A binder for this site on a universal stress protein from a Spirochaetota bacterium faces a mixed chemical problem. The surface is largely helical, with aliphatic and aromatic side chains lying among acidic and basic ones, so covering its nonpolar parts also means accommodating the charges beside them. The starting design was a 65-residue minibinder. All structures and binding effects described here were predicted by computation, and none was measured.

Target: MSNTVLVAIDFSEFSQKILDSGIKIAKGLKGKVDLIHVEEDVYRIRRSHEITPMDEEFFPVIQRFHEARLTQCQKELEKLYKKIPSALRGKKIIVEGHPTEEIAKYIDANKVTVLVIGSHGSSNLPISRLGSTTEKLARKASCSVFIIK

Starting binder: DEEELEEGFKEVLEIVVEAVKEYLEKKGLDADKYIDQIIELFARFFPNPKQRELFKKKLEELRNQ

This is the structural model for those sequences.
């Protein structure tokens, strides 16, 4: 049974640091690094007033953003993936959904040994506070969780 | 490598700004009144602060249209 280190990537300025930590852990465990990015479902963006997703004429704007964003995410994740030493490379995964739910599901389905995730994400939280996804995964994940500060 | 990521990000910016401009013109909406809401809708997808600020700045340019 091989060890799988799952590295959660949100493409923040901390993504490289998080990946570097995951690579070090995988080397120590003689395991492989899986990369996962969960893109929030753009069609479920919280409504705001008149120009919300519920405005049918705004839907094409959302579609063009979604297509462009997905292409960008694929390119960015591939760049990070190529930085993983070839002997340690596992899976590269992009999914759309709820980050906490999709990551927890992947951990169970793939028998992930350890999750590596950042303390902050897309929010400008104080350094003493965890992001909501990280906090929830620390409680919900069925494996050990390394939180990178 | 960094240049490639910036180019892909700039492409997303250009596509979104163009699409938003077309939407506002089609609806006859005043950009000054709606641009903050539009920025809020999409900014969460850019956790990199530099990208987020560039995104905001490019959409803000529509205010003077």
């Amino acid at each position: 049974m091989s060890n799988t280190v799952l590295v959660a990537i949100d493409f923040s300025e901390f993504s490289q640091k998080i990946l570097d930590s995951g690579i070090k852990i995988a080397k120590g465990l003689k395991g492989k690094v899986d990369l996962i990015h969960v893109e929030e479902d753009v069609y479920r963006i919280r409504r705001s007033h008149e120009i919300t997703p519920m405005d049918e004429e705004f839907f094409p704007v959302i579609q063009r953003f979604h297509e462009a964003r997905l292409t960008q995410c694929q390119k960015e994740l591939e760049k990070l993936y190529k930085k993983i030493p070839s002997a340690l490379r596992g899976k590269k995964i992009i999914v759309e959904g709820h980050p906490t739910e999709e990551i927890a599901k992947y951990i169970d389905a793939n028998k992930v040994t350890v999750l590596v995730i950042g303390s902050h994400g897309s929010s400008n939280l104080p350094i003493s506070r965890l992001g909501s996804t990280t906090e929830k995964l620390a409680r919900k994940a069925s494996c050990s969780v390394f939180i990178i500060k | 490598d960094e240049e490639e990521l910036e180019e892909g990000f700039k492409e997303v910016l250009e596509i979104v700004v163009e699409a938003v401009k077309e939407y506002l013109e089609k609806k006859g909406l005043d950009a000054d009144k709606y641009i903050d809401q539009i920025i809020e809708l999409f900014a969460r997808f850019f956790p990199n602060p530099k990208q987020r600020e560039l995104f905001k700045k490019k959409l803000e340019e529509l205010r003077n249209q």

In the starting model, the binder's first helix lay along target Val61, Arg64, Phe65, Ala68 and Gln72, while its second helix reached target Ile45, Ile51 and Phe58. Each variant was made from the incumbent, the best design so far, and compared with it. Edits always refer to binder residues.

Asp1Ala with Glu22Arg was disfavored by the calculation. Binder Asp1 had made a backbone hydrogen bond to target Lys79, and binder Glu22 a salt bridge to target Arg64. Neither replacement kept a steady contact, and binder Glu18 also lost its bridge to that arginine. Removing acids near basic target residues was a plausible cost, though the edits were not separated.

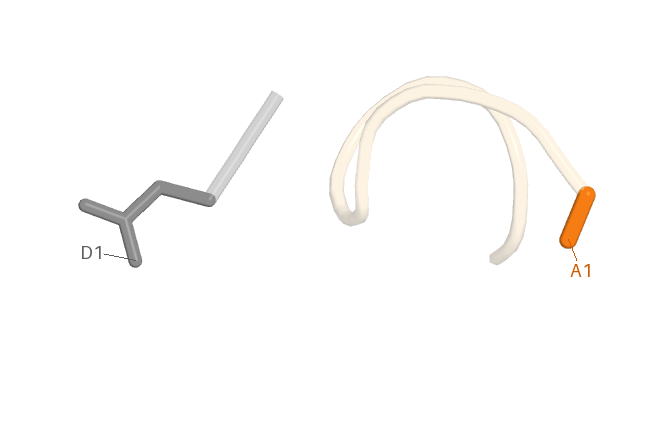
Asp1Ala, with the old binder laid onto the new pose and no target residue near enough to draw; close-ups show old side chains in gray, new ones in orange and target residues in blue. Only one of the repeated predictions is pictured each time, with dashes for its possible hydrogen bonds; the text goes by what most predictions agree on, which may be fewer bonds.

With Gly8Ser and Leu29Val, the modelled interface improved. In the first helix, glycine had only grazed target Gln72, whereas serine rested against it. Loop position 29 had no steady target contact before or after. A small polar side chain plausibly suited the glutamine, but the gain belonged to the pair, and both edits entered the incumbent.

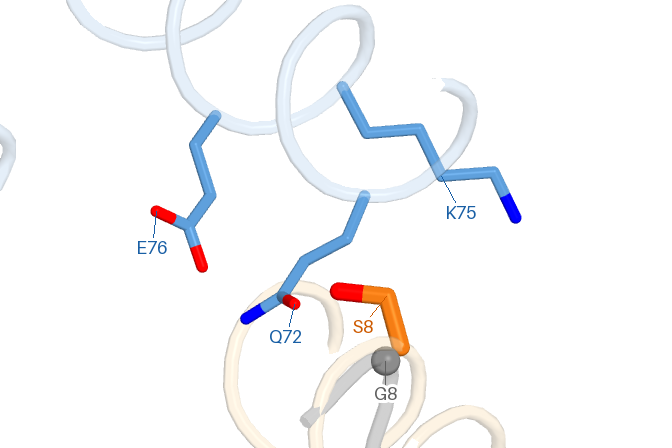
Gly8Ser beside target Gln72, Lys75 and Glu76.

The calculation disfavored Asp1Glu with Phe46Leu. Binder position 1 was by now free of the target with either acid. In the loop after the second helix, Phe46 had touched target Phe65 and Arg69, but leucine reached only the former. The salt bridge from binder Arg44 to target Glu40 also went, suggesting that the ring helped position its neighbors.

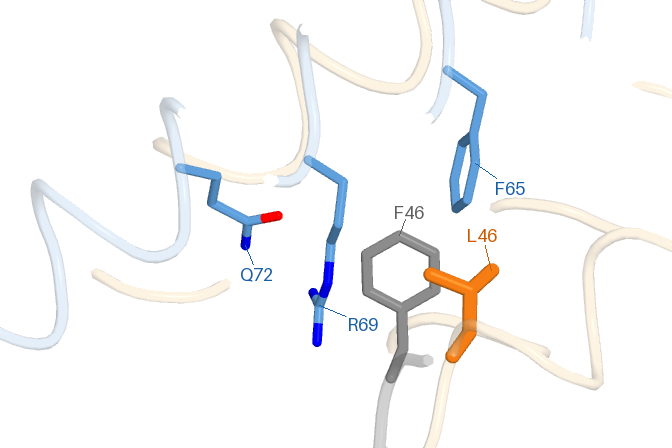
Phe46Leu with target Phe65, Arg69 and Gln72.

Val12Thr with Phe45Trp left the modelled interface about level, so the incumbent stayed. Threonine gave up valine's contact with target Phe65 but hydrogen-bonded to target Gln72 and the backbone of target Ala68. Tryptophan kept most of phenylalanine's contacts, including target Val42, Ile45 and Phe65. Both changes may have been tolerated, or their effects may have cancelled.

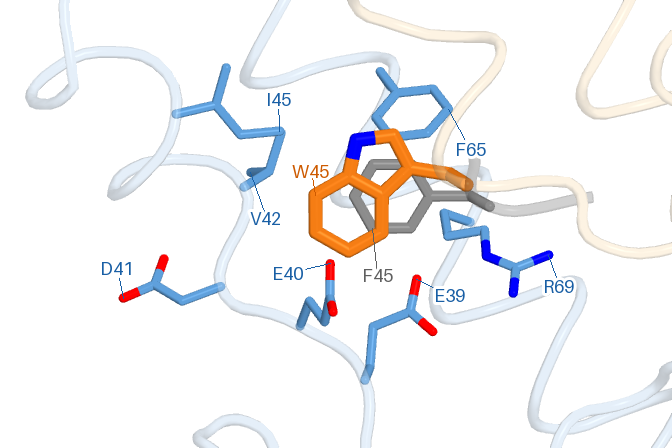
Phe45Trp among target Glu39, Glu40, Asp41, Val42, Ile45, Phe65 and Arg69.

The modelled interface deteriorated under Tyr23Arg and Lys27Glu. Binder Tyr23 had covered target Glu57, Phe58 and Val61, while arginine merely brushed the glutamate. Binder Lys27 had bridged to target Asp55 and Glu57, and its acidic replacement made no steady contact. The variant thus gave up both an aromatic cover and a complementary charge, either of which could explain the decline.

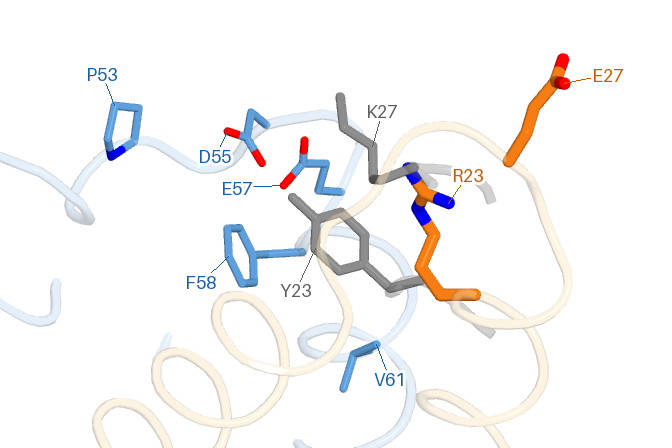
Tyr23Arg and Lys27Glu with target Pro53, Asp55, Glu57, Phe58 and Val61.

Glu11Asp with Ile38Val made little difference to the calculation and was not kept. Binder Glu11 had only a faint contact with target Lys75, which the shorter aspartate lost. In the second helix, valine still met target Phe58 as isoleucine had, so a smaller branched side chain seemed sufficient there.

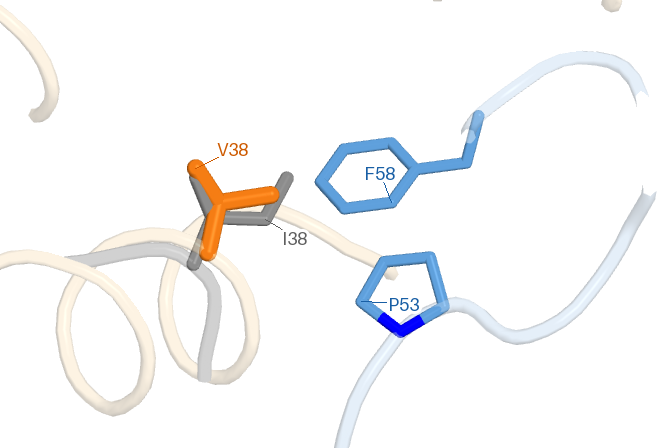
Ile38Val near target Pro53 and Phe58.

Phe46Ile together with Gln51Glu was disfavored. Like leucine before it, isoleucine kept target Phe65 but lost target Arg69, and the bridge from binder Arg44 to target Glu40 again disappeared. In the third helix, the new Glu51 hydrogen-bonded to target Gln72 but sat near the like charge of target Glu76. The repeated pattern pointed toward the missing ring, without proving it responsible.

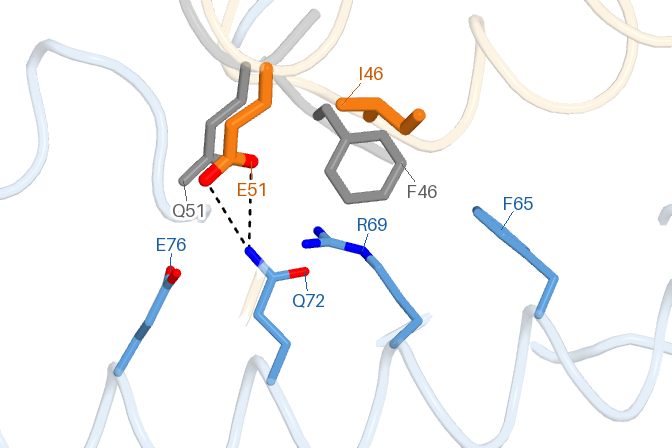
Phe46Ile and Gln51Glu with target Phe65, Arg69, Gln72 and Glu76.

For Ser8Tyr with Gln37His, the modelled interface deteriorated. Tyrosine lay against target Lys75 in place of serine's contact with target Gln72. Histidine settled on target Thr52, which glutamine had scarcely reached. Position 8 may have been better suited to a small residue, but this exchange of contacts did not clearly explain the loss.

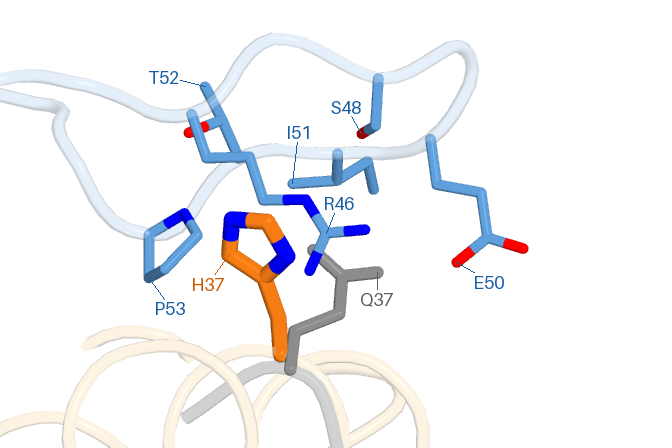
Gln37His near target Arg46, Ser48, Glu50, Ile51, Thr52 and Pro53.

Gln37Pro with Gln51Glu was favored by the calculation. Proline, in the second helix, turned a glancing contact with target Ile51 into a closer one, a reasonable match of nonpolar groups. Binder Glu51 again sat near target Glu76, while binder Ser8 gained a hydrogen bond to that acid. Since Gln51Glu had also appeared in a disfavored variant, its own contribution remained uncertain. Both edits were carried forward.

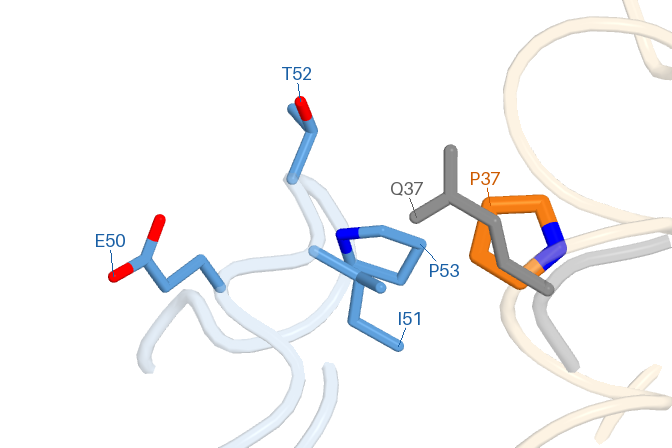
Gln37Pro beside target Glu50, Ile51, Thr52 and Pro53.

The modelled interface improved with Lys27Arg and Pro47Ser. Arginine kept lysine's salt bridge to target Asp55 and lay against target Glu57 without bridging to it. Binder Pro47 had touched target Ser12; serine preserved that contact and added a hydrogen bond to the backbone of target Asp10. Unlike proline, serine can donate hydrogen bonds, which may have suited this target loop. The pair joined the incumbent.

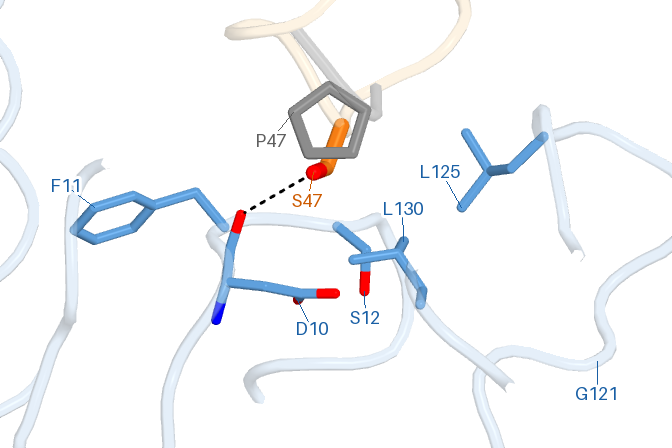
Pro47Ser with target Asp10, Phe11, Ser12, Gly121, Leu125 and Leu130.

Arg27Lys with Asn48Asp was neutral in the calculation, and the incumbent stood. Lysine bridged to target Asp55 and Glu57 once more, while binder position 48 only skimmed the loop around target Phe11 and Ser12 in either form. Either base appeared to serve at position 27, hinting that Ser47 had supplied more of the preceding gain.

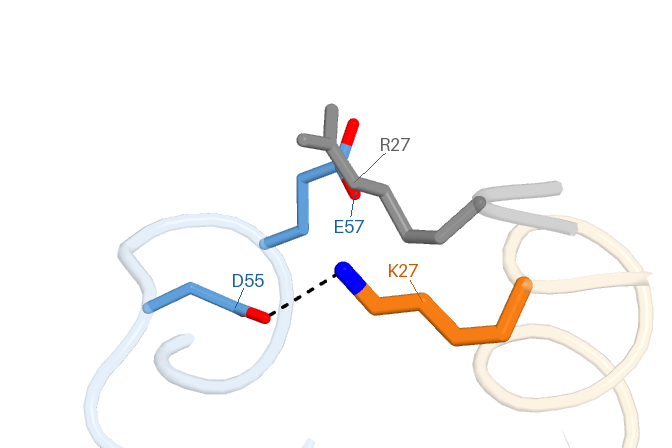
Arg27Lys opposite target Asp55 and Glu57.

Under Phe9Met and Glu18Asp, the modelled interface deteriorated sharply. Methionine hardly reached target Gln72, where phenylalanine had rested, and aspartate lost glutamate's slight contact with target Arg64. The pose shifted, binder Glu6 lost its salt bridge to target Lys79, and binder Ser8 left target Gln72 and Lys75. The ring may have helped seat the start of the first helix.

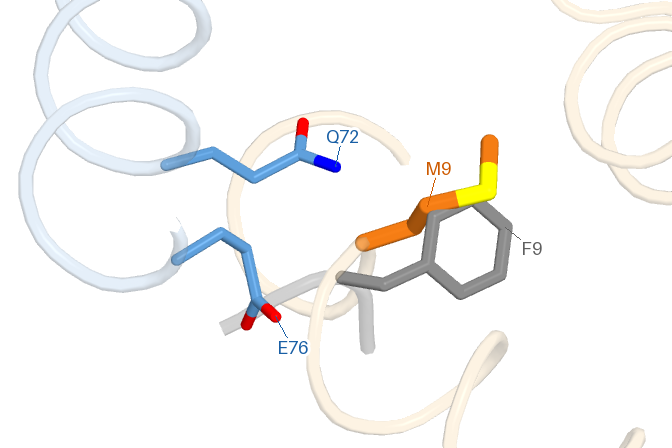
Phe9Met near target Gln72 and Glu76.

The calculation disfavored Tyr23Phe with Phe45Arg. Phenylalanine at position 23 kept the ring contacts but could not hydrogen-bond to target Asp55, and binder Arg27 lost its bridge to the same acid. Arginine at position 45 formed salt bridges to target Glu39 and Glu40, but left target Val42 and approached the positive charge of target Arg69. The new ion pairs apparently did not repay these combined costs.

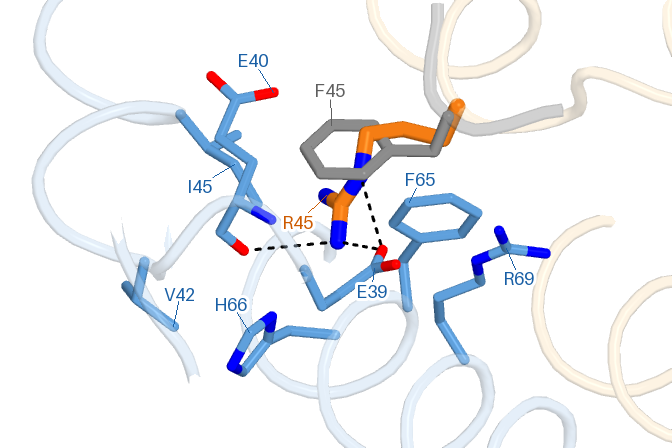
Phe45Arg among target Glu39, Glu40, Val42, Ile45, Phe65, His66 and Arg69.

Arg27Lys with Leu41Phe was disfavored. Lysine again paired with target Asp55 and Glu57. In the second helix, phenylalanine extended leucine's contacts with target Val42 and Ile45 to target Met54, Phe58 and Ile62. However, binder Phe42 lost target Ile62 and binder Tyr23 lost target Val61, so the larger ring may have gained surface at its neighbors' expense.

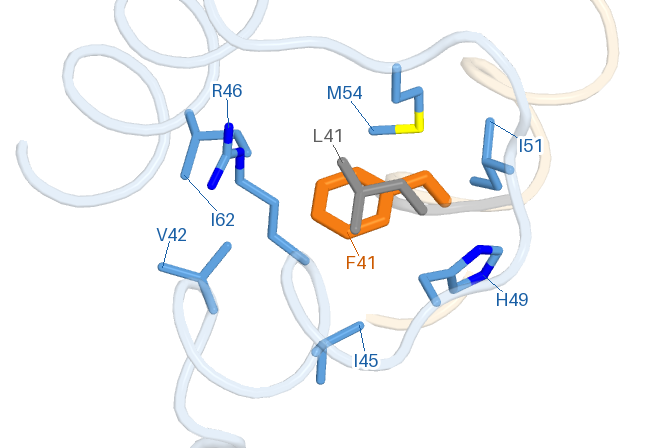
Leu41Phe among target Val42, Ile45, Arg46, His49, Ile51, Met54 and Ile62.

The modelled interface was essentially unchanged by Arg27Lys with Lys33Glu, and neither edit was retained. Lysine held the salt bridge to target Asp55, again suggesting that positive charge mattered more than the choice of base. Binder position 33 had no steady target contact with either charge.

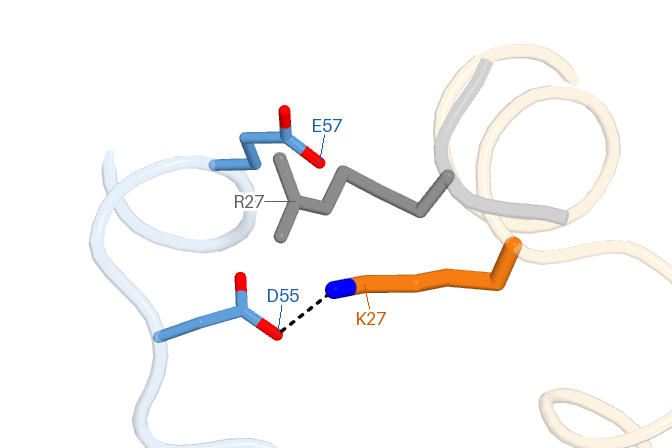
Arg27Lys with target Asp55 and Glu57.

Phe9Tyr with Glu11Arg was strongly disfavored. Tyrosine, like methionine earlier, kept only a marginal contact with target Gln72. Binder Glu11 formed a salt bridge with target Lys75 in this incumbent, and arginine made no steady contact in its place. Both the loosened ring and the charge reversal beside a lysine were plausible causes.

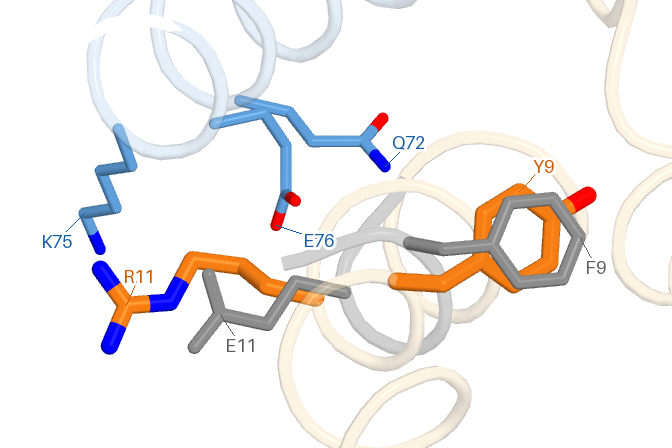
Phe9Tyr and Glu11Arg near target Gln72, Lys75 and Glu76.

Leu41Phe with Pro49Lys left the calculation about even and did not replace the incumbent. Phenylalanine kept target Val42 and Ile45 and added target Pro53, Phe58 and Ile62, this time without costing its neighbors their contacts. Binder position 49 stayed at the fringe of target Glu13. In neither pairing had extra bulk at position 41 brought a predicted gain.

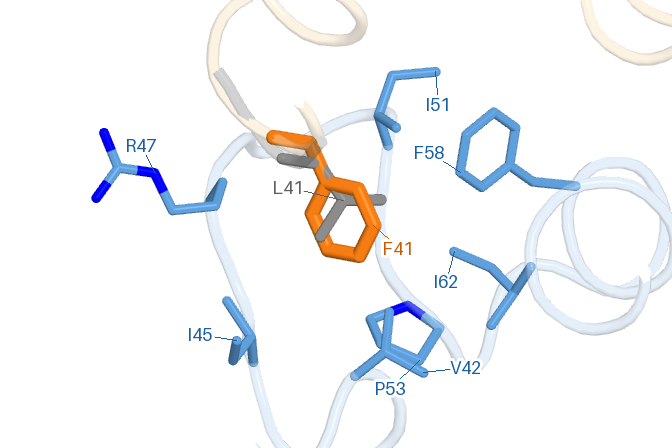
Leu41Phe among target Val42, Ile45, Arg47, Ile51, Pro53, Phe58 and Ile62.

With Phe42Gln and Phe46Val, the modelled interface deteriorated severely. Binder Phe42 had sat among target Val42, Phe58, Val61, Ile62 and Phe65, and binder Phe46 had also touched the last of these. The variant could not be placed reliably, so its contacts could not be read. Losing both rings, one to a polar amide, probably undermined the hydrophobic center.

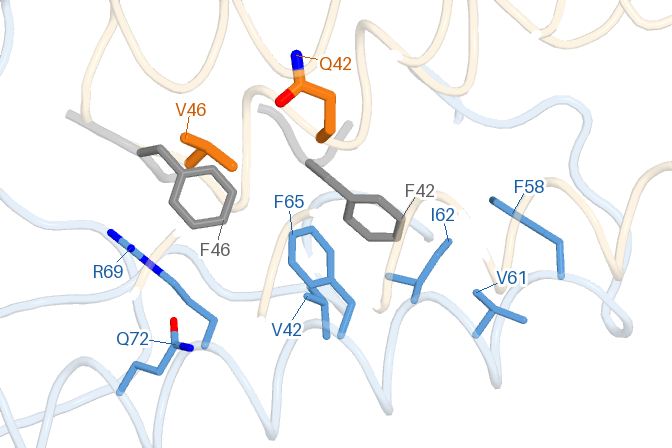
Phe42Gln and Phe46Val with target Val42, Phe58, Val61, Ile62, Phe65, Arg69 and Gln72.

The best design overall carried Gly8Ser, Lys27Arg, Leu29Val, Gln37Pro, Pro47Ser and Gln51Glu. The calculation favored it by a wide margin over the start and modelled its interface with confidence.

Best binder: DEEELEESFKEVLEIVVEAVKEYLEKRGVDADKYIDPIIELFARFFSNPKERELFKKKLEELRNQ

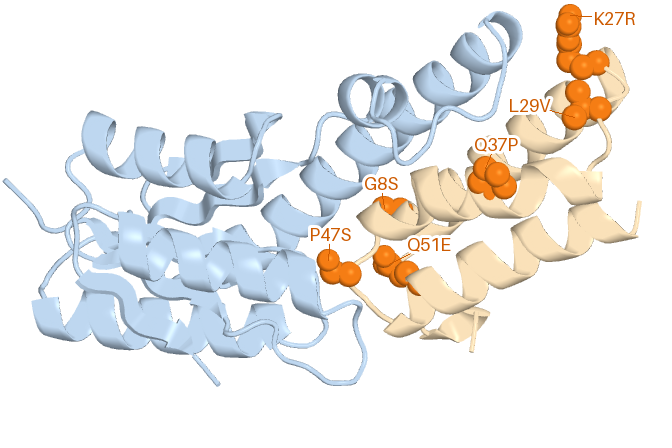
The final complex, with the target pale blue, the binder pale orange and side chains that differ from the start as orange spheres.

Although edits were tested only in pairs, the predictions favored an aromatic center with matched polar edges. Binder Phe42, Phe45 and Phe46 covered the nonpolar patch around target Phe65, with tryptophan apparently tolerated at position 45 and aliphatic residues sufficient at 38 and 41. Toward target Asp55 and Glu57, they favored tyrosine at binder position 23 and either base at 27. Along the target's Arg64 to Lys79 stretch, they favored binder Phe9, a small Ser8, and glutamates at 6, 11 and 22 facing target Lys79, Lys75 and Arg64, respectively. The favored design also placed binder Pro37 by the loop holding target Ile51 and Pro53, and binder Ser47 against the backbone of target Asp10. The predictions argued against replacing Phe9, trading the central rings for aliphatic or polar residues, reversing complementary charges, and adding bulk merely to touch more of the target.